User: The target is the DUF551 domain-containing protein from Eikenella.

Target sequence: MDYQQFAFGDLVRFIDADNAPEKEARNLFVVQKGGRLCRIASEYYSYLIPAKNLEIVPKTPWIAPTEKLPEAEKPVAILVVGEEQDYCDIDAIDPQTNDWINYPASPAEYAVAYWMPLPRQLLEQARGEAERLPDGRYQIFEKAT

Starting minibinder: SEIKVFKFKDGDSVIVELKMFKDEDGMPIMRFRIIKRSKDPKKVQEALDKLEEEFEEIYDAAQ

This is the structural model for those sequences.
Amino acid sequence: MDYQQFAFGDLVRFIDADNAPEKEARNLFVVQKGGRLCRIASEYYSYLIPAKNLEIVPKTPWIAPTEKLPEAEKPVAILVVGEEQDYCDIDAIDPQTNDWINYPASPAEYAVAYWMPLPRQLLEQARGEAERLPDGRYQIFEKAT
Amino acid sequence: SEIKVFKFKDGDSVIVELKMFKDEDGMPIMRFRIIKRSKDPKKVQEALDKLEEEFEEIYDAAQ
């Protein structure tokens, strides 16, 4: 049978999240390795899962660390350019070094080229961007206090 | 859940906690989390590649 082709760095979710093995399976995942059987990662859990159980999710643009670093200690998706291969992984900035915890600067071996907020952080980012509107309103959220 | 240890020649290791599930067709899905990470990213990726190879064997055997 045919299967959807997911690529390194794609953002995906379980097709039927209500039947997923855990509540955390309702999260969005980054594809670390595609194929008939995919390896996908989120903040806490990762999965080895058939591609047939996943669907693509539109993603925000990947961000270069040279333009902006994420908030320290917050796990984010990263794309790493390596000497022998590229990686897609989860990492965070160490507040003491202002460098990546798992992929600290090693310019002869690898570099974190891009990062993207994980699903929960995407909601927080959207709220913050709404608060920056020049007229001071942020009517994205309909919830009353 | 199950613990799997990937040992390297220099004494370094990657340790993974995993649990097996089944989808609605009865095929395996593996959940995992790295509970001890190597400082060398290549070792981490090598461990995950080996875990994937083991999963593929389990999956193919269940077809």

Expert: All structures and outcomes here are predicted, not measured, so real binding may differ.

User: The first design has Met30Ile, Phe32Ile and Leu48Trp. Originally, Met30 touches target Leu48, Phe32 touches target Arg39 and Ser46 through Leu48, and binder Leu48 meets Arg39. Is binding stronger or weaker?

Expert: Neither: it is predicted about on par, so the start remains the parent. Both isoleucines keep the backbone hydrogen bonds to the target strand. Ile32 loses Arg39 and Tyr47, while Trp48 adds Ser46, perhaps compensating.

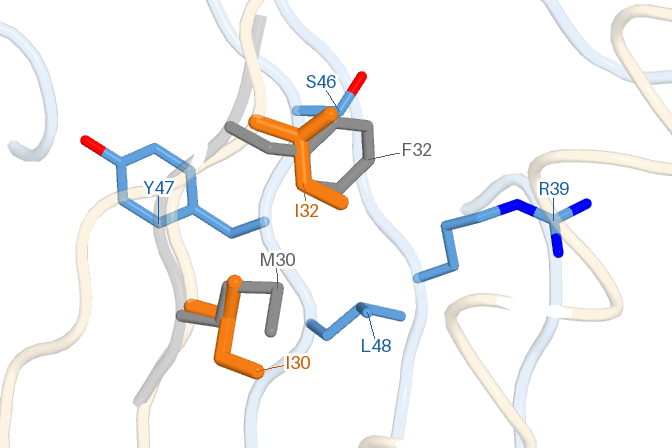
Phe32Ile and Met30Ile, old side chains gray and new orange, with target Arg39 and Ser46 through Leu48 in blue. Each close-up shows one of several predicted models, with close polar atoms joined by dashes; the description keeps to bonds found in a majority of the models.

User: Is binding impaired by Phe32Tyr, Gln45Phe and Glu52Gln? Phe32 lies along that strand, Gln45 contacts target Arg39, Tyr87 and Tyr103, and Glu52 salt-bridges target Lys33 and Arg39.

Expert: Not at all; predicted binding is greatly enhanced, and this becomes the parent. Tyr32 keeps the strand contacts, Phe45 rests against target Gln32, Tyr87 and Asp89, and Gln52 hydrogen-bonds to target Arg39 and Leu37's backbone. Aromatic packing may help, though no swap is isolated.

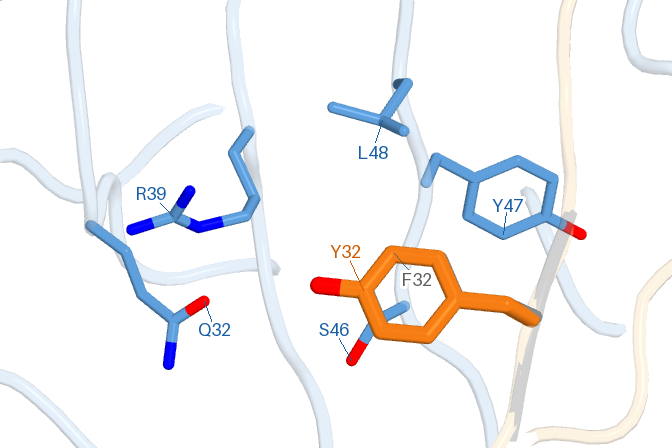
Phe32Tyr with target Gln32, Arg39 and Ser46 through Leu48.

User: How would binding shift with Pro41Trp and Gln52Glu? Pro41 touches target Tyr87, Tyr103 and Tyr110; Gln52 makes those hydrogen bonds.

Expert: It is expected to weaken. Trp41 meets the same tyrosines and Glu52 regains its salt bridges, but binder Lys42 loses one to target Glu84. Tryptophan's bulk may displace the helix.

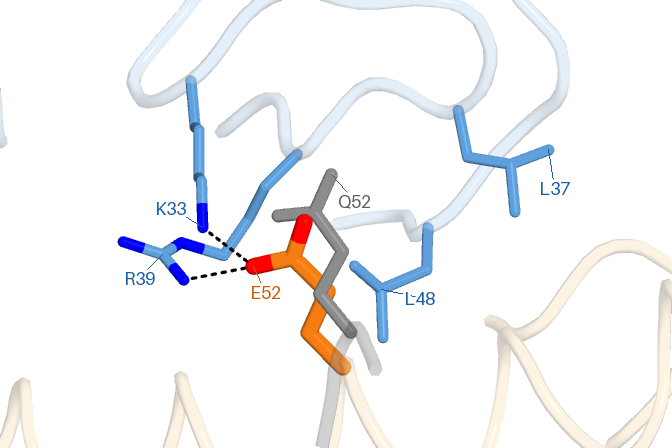
Gln52Glu with target Lys33, Leu37 and Arg39.

User: Are Glu2Lys and Val44Ile predicted to improve on the parent? Neither Glu2, in the first strand, nor helical Val44 steadily touches the target.

Expert: Yes, an improvement, and both carry forward into the new parent. Neither new residue makes steady target contact. Binder Phe55 gains target Ile49 while other contacts drop away, leaving the gain unexplained.

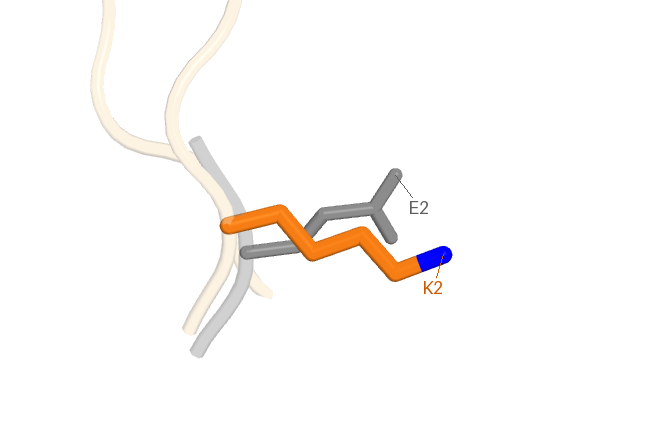
Glu2Lys, with no target residue close enough to draw.

User: Will a design with Met30Phe, Phe45Asn and Gln52Phe bind worse? Met30 touches target Leu48, Phe45 target Gln32 and Tyr87, and Gln52 target Arg39 and Leu48.

Expert: Yes, far worse in the prediction. Phe30 keeps Leu48, Asn45 holds only Tyr87, and Phe52 lies against target Lys33 and Leu37 through Arg39 without hydrogen bonding. Losing both a ring at 45 and a polar partner for Arg39 may hurt.

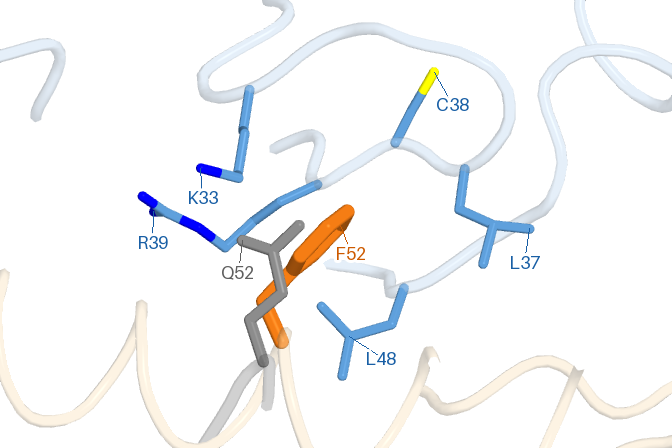
Gln52Phe with target Lys33, Leu37, Cys38 and Arg39.

User: Do Arg31Ala and Tyr32Phe make a stronger or weaker binder? Arg31 salt-bridges target Glu22 and touches Tyr45 and Tyr47; Tyr32 lines the target strand.

Expert: Weaker, as modelled. Phe32 keeps its contacts, but Ala31 reaches only Tyr47, suggesting that arginine's charge and length matter.

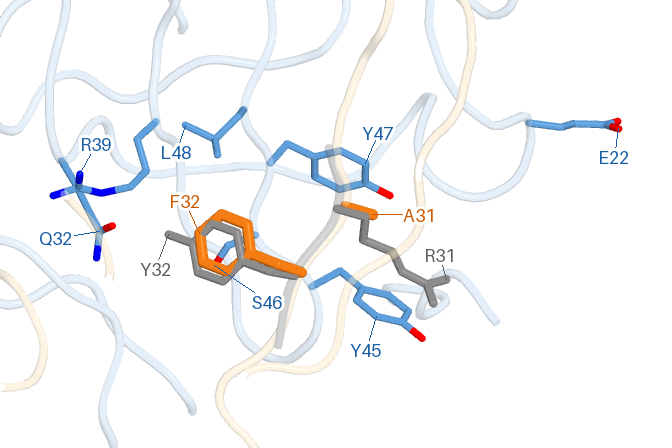
Tyr32Phe and Arg31Ala with target Glu22, Tyr45 and Tyr47.

User: Do Asp25Glu, Asp49Leu and Phe55Ile impair binding? Loop residue Asp25 salt-bridges target Lys52, Asp49 pairs with target Arg39, and Phe55 covers target Leu37, Leu48 and Ile49.

Expert: Yes, predicted binding is severely impaired. The binder cannot be placed reliably, so no new contacts are available to explain why.

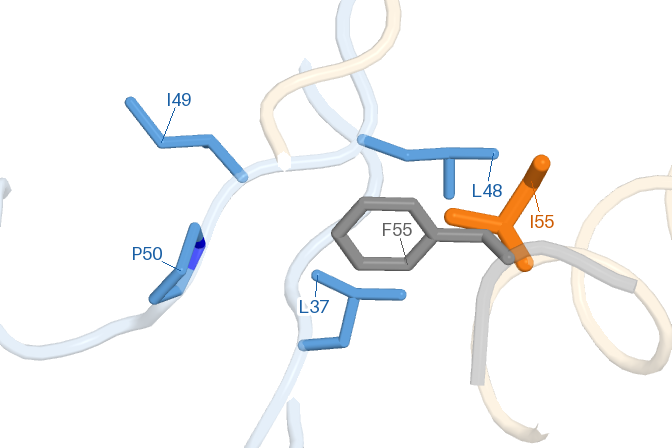
Phe55Ile with target Leu37, Leu48, Ile49 and Pro50.

User: How would binding change with Phe45Gln and Gln52His? Phe45 touches target Gln32 and Tyr87, and Gln52 hydrogen-bonds to target Arg39.

Expert: It is expected to weaken sharply. Gln45 keeps Tyr87 and bonds to Arg39, while His52 leaves Arg39 for target Lys33 and Leu37's backbone. These polar contacts apparently cannot replace the old pair.

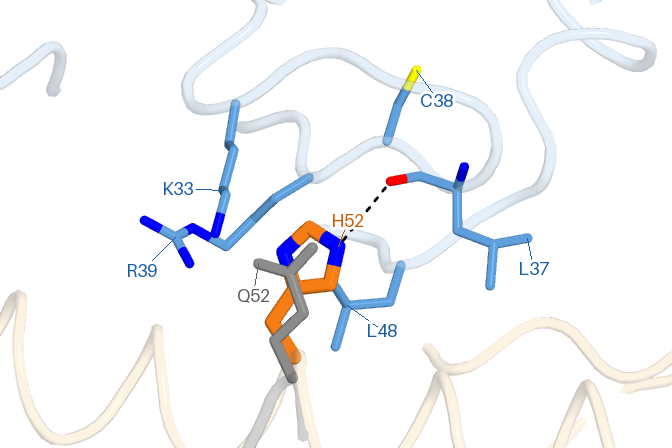
Gln52His with target Lys33, Leu37 and Arg39.

User: Are Phe21His, Arg31Ser and Phe55Val a predicted improvement? Phe21 touches target Pro21 and Glu22, Arg31 pairs with Glu22, and Phe55 covers the hydrophobic patch around target Leu48.

Expert: No, a large step backward. His21 keeps its partners, but Ser31 retains only target Tyr47, and Val55 only Leu48. The shorter side chains probably leave both surfaces poorly covered.

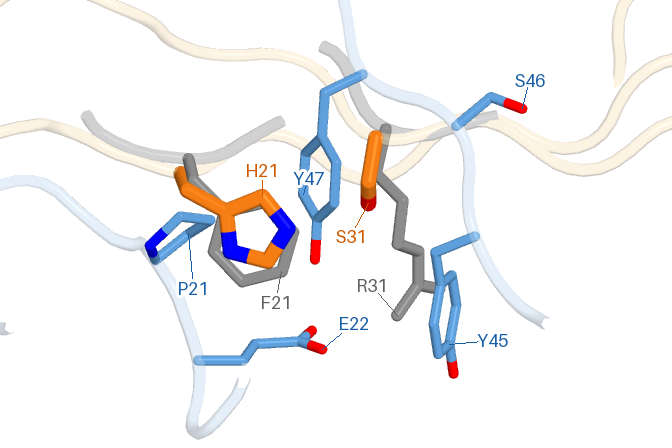
Arg31Ser and Phe21His with target Pro21, Glu22 and Tyr47.

User: Do Glu24Lys, Met27Asn and Phe45His affect binding at all? Glu24 touches target Asn19, Met27 grazes target Pro50, and Phe45 meets target Gln32 and Tyr87.

Expert: Yes, they weaken predicted binding. Lys24 loses Asn19, Asn27 stays peripheral, and His45 keeps Tyr87 but trades Gln32 for a hydrogen bond to target Tyr103. A more polar ring may be an incomplete substitute.

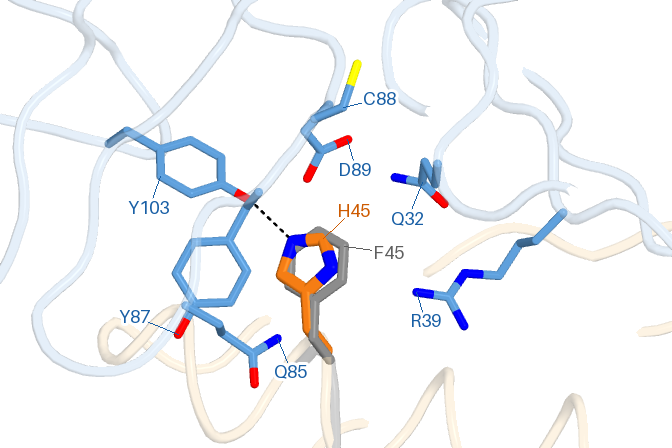
Phe45His with target Gln32, Tyr87 and Tyr103.

User: Will Glu24Leu with Asp49Trp bind worse? Glu24 touches target Asn19, and Asp49 salt-bridges target Arg39.

Expert: Yes, it is computed to be far worse. Leu24 keeps Asn19, while Trp49 leans on target Lys33 instead. Losing the acid beside Arg39 is a plausible cause.

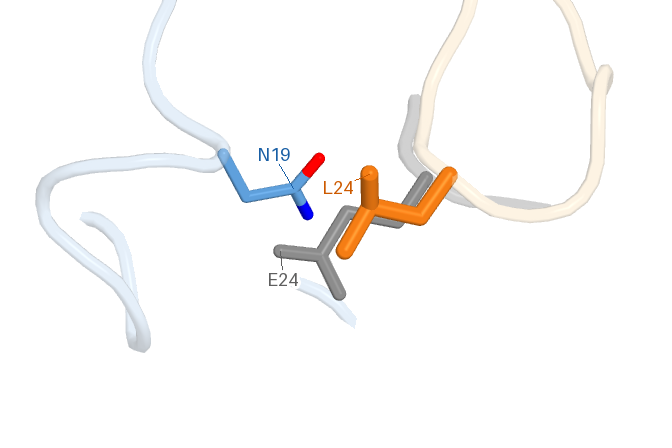
Glu24Leu with target Asn19.

User: Is binding stronger or weaker with Tyr32Phe and Phe45Gln? Tyr32 lines the target strand, and Phe45 meets target Gln32 and Tyr87.

Expert: Much weaker, by prediction. Phe32 keeps the same partners, while Gln45 exchanges Gln32 for a bond to target Arg39. The lost ring at 45 probably matters, though Tyr32's hydroxyl may contribute too.

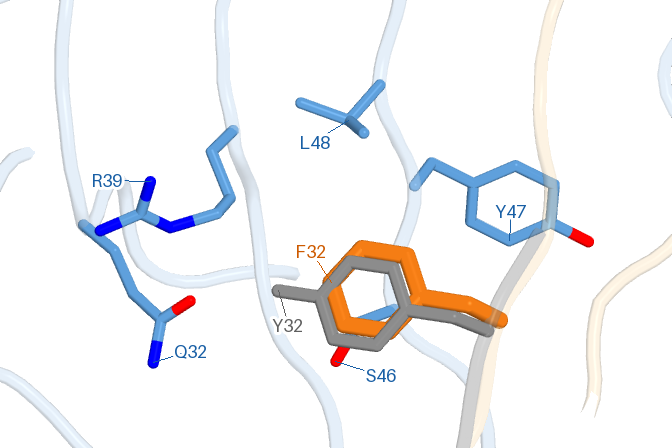
Tyr32Phe with target Gln32, Arg39 and Ser46 through Leu48.

User: Is binding impaired by Phe21Tyr and Glu24Asp? Phe21 rests on target Pro21 and Glu22, and Glu24 on target Asn19.

Expert: Yes, modelled binding is impaired. Tyr21 adds a hydrogen bond to Glu22, but the shorter Asp24 loses Asn19. The new bond may gain little over bonding to water.

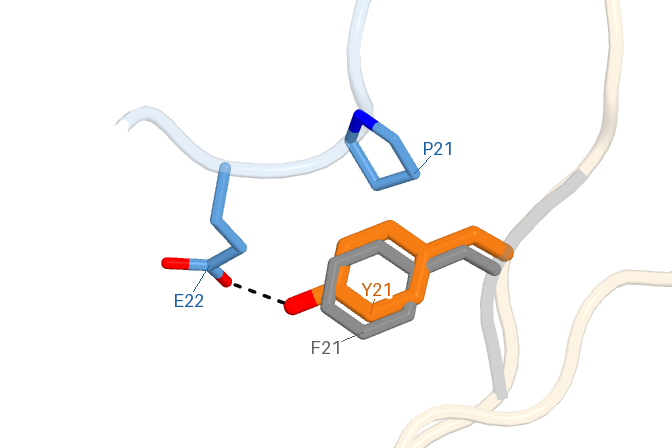
Phe21Tyr with target Pro21 and Glu22.

User: How would Met30Leu, Phe45Gln and Gln52His shift binding? Met30 touches target Leu48, Phe45 target Gln32 and Tyr87, and Gln52 target Arg39 and Leu48.

Expert: It is predicted to weaken greatly. Leu30 preserves methionine's contacts, while Gln45 again loses Gln32 and His52 loses Arg39. That pair fares badly without Met30Leu, so it probably accounts for the drop.

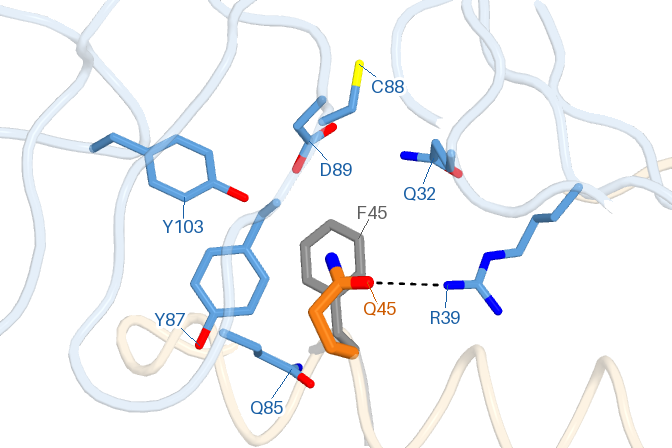
Phe45Gln with target Gln32, Arg39 and Tyr87.

User: Are Arg31Leu and Lys42Leu predicted to improve on the parent? Arg31 and Lys42 salt-bridge target Glu22 and Glu84, respectively.

Expert: No, a big step backward. Leu31 still touches target Tyr45 and Tyr47, and Leu42 finds target Gln85 and Tyr87, but both salt bridges vanish. Hydrophobic contact seems a poor replacement for charge pairing here.

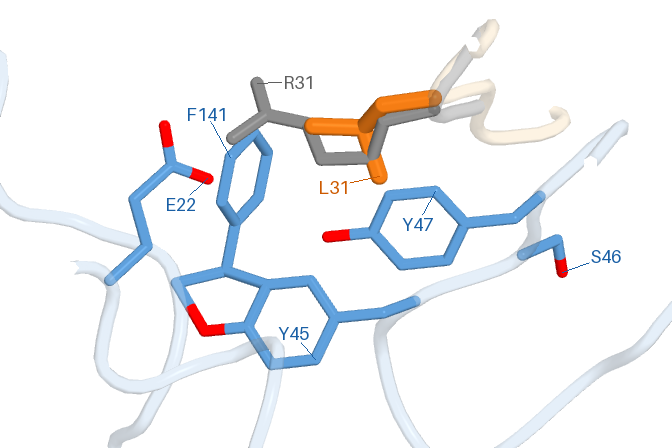
Arg31Leu with target Glu22, Tyr45 and Tyr47.

User: Do Met27Asp and Pro41Arg do anything to binding? Met27 brushes target Pro50, and Pro41 sits against target Tyr87, Tyr103 and Tyr110.

Expert: Yes, they greatly weaken computed binding. Asp27 gains a salt bridge to target Lys52, and Arg41 adds hydrogen bonds to target Asn102 and Tyr110, though binder Arg37 loses its bond to Tyr103. The contacts hardly explain the drop; compact proline may better suit this end of the helix.

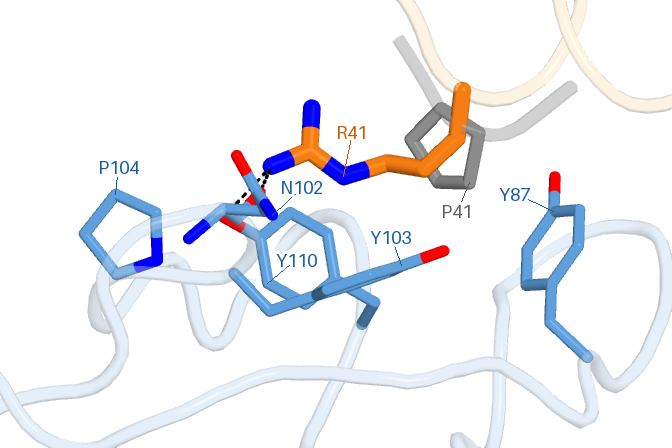
Pro41Arg with target Tyr87, Asn102, Tyr103 and Tyr110.

User: Will a design with Arg31Leu, Arg33Trp and Asp49Tyr bind worse? Arg31 pairs with target Glu22, Arg33 contacts target Tyr44 and Tyr45, and Asp49 pairs with target Arg39.

Expert: Yes, far worse, as predicted. Leu31 keeps target Tyr45 and Tyr47, but Trp33 and Tyr49 make no lasting target contact. The lost polar interactions probably add up.

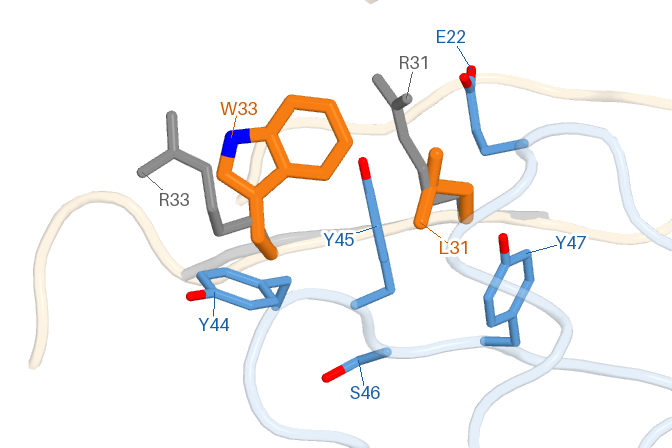
Arg31Leu and Arg33Trp with target Glu22, Tyr44, Tyr45 and Tyr47.

User: Do Met30Ala and Phe55Met give stronger or weaker binding? Both old residues touch target Leu48, and Phe55 also reaches target Leu37 and Ile49.

Expert: Far weaker, in the prediction. Ala30 keeps only its backbone hydrogen bond, and Met55 touches only Leu48, likely leaving the hydrophobic patch underfilled.

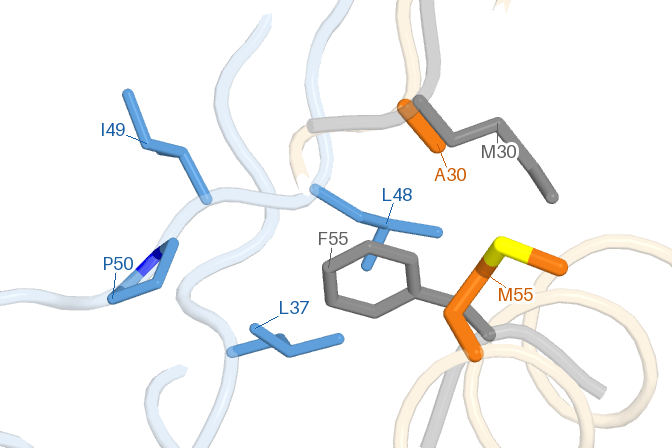
Phe55Met and Met30Ala with target Leu37, Leu48 and Ile49.

User: Which design comes out best, and what does this target want?

Expert: The best carries Phe32Tyr, Gln45Phe, Glu52Gln, Glu2Lys and Val44Ile. It is predicted to bind far better than the start, with a confidently modelled interface.

Its sequence: SKIKVFKFKDGDSVIVELKMFKDEDGMPIMRYRIIKRSKDPKKIFEALDKLQEEFEEIYDAAQ

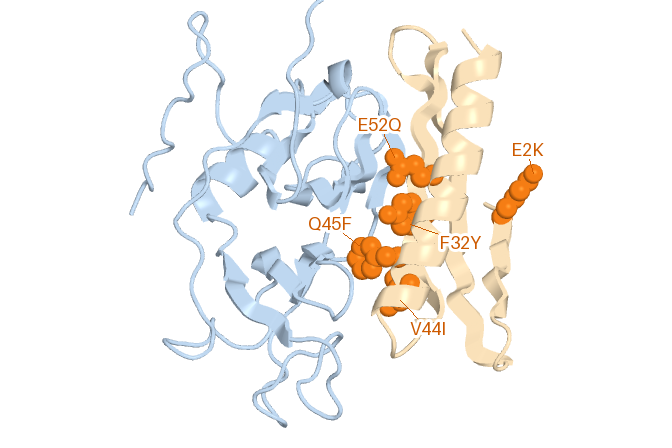
The whole final complex, target pale blue and binder pale orange, with side chains that differ from the start as orange spheres.

The predictions favor a binder strand that pairs its backbone with target Ser46 and Leu48 through Tyr32 and Met30. On the binder helix, they favor compact Pro41 against the target's tyrosines, aromatic Phe45 on target Tyr87, and bulky Phe55 over target Leu37, Leu48 and Ile49. Around this packing, they favor matched polar partners: binder Arg31 with target Glu22, binder Arg33 with target Tyr44, binder Lys42 with target Glu84, and binder Asp49 and neutral Gln52 with target Arg39.

They disfavor polar residues at binder position 45, smaller ones at 55, bulky ones at 41, and hydrophobic replacements for the salt bridges, even when new contacts appear. Because the swaps come in groups, each single-position preference remains an inference.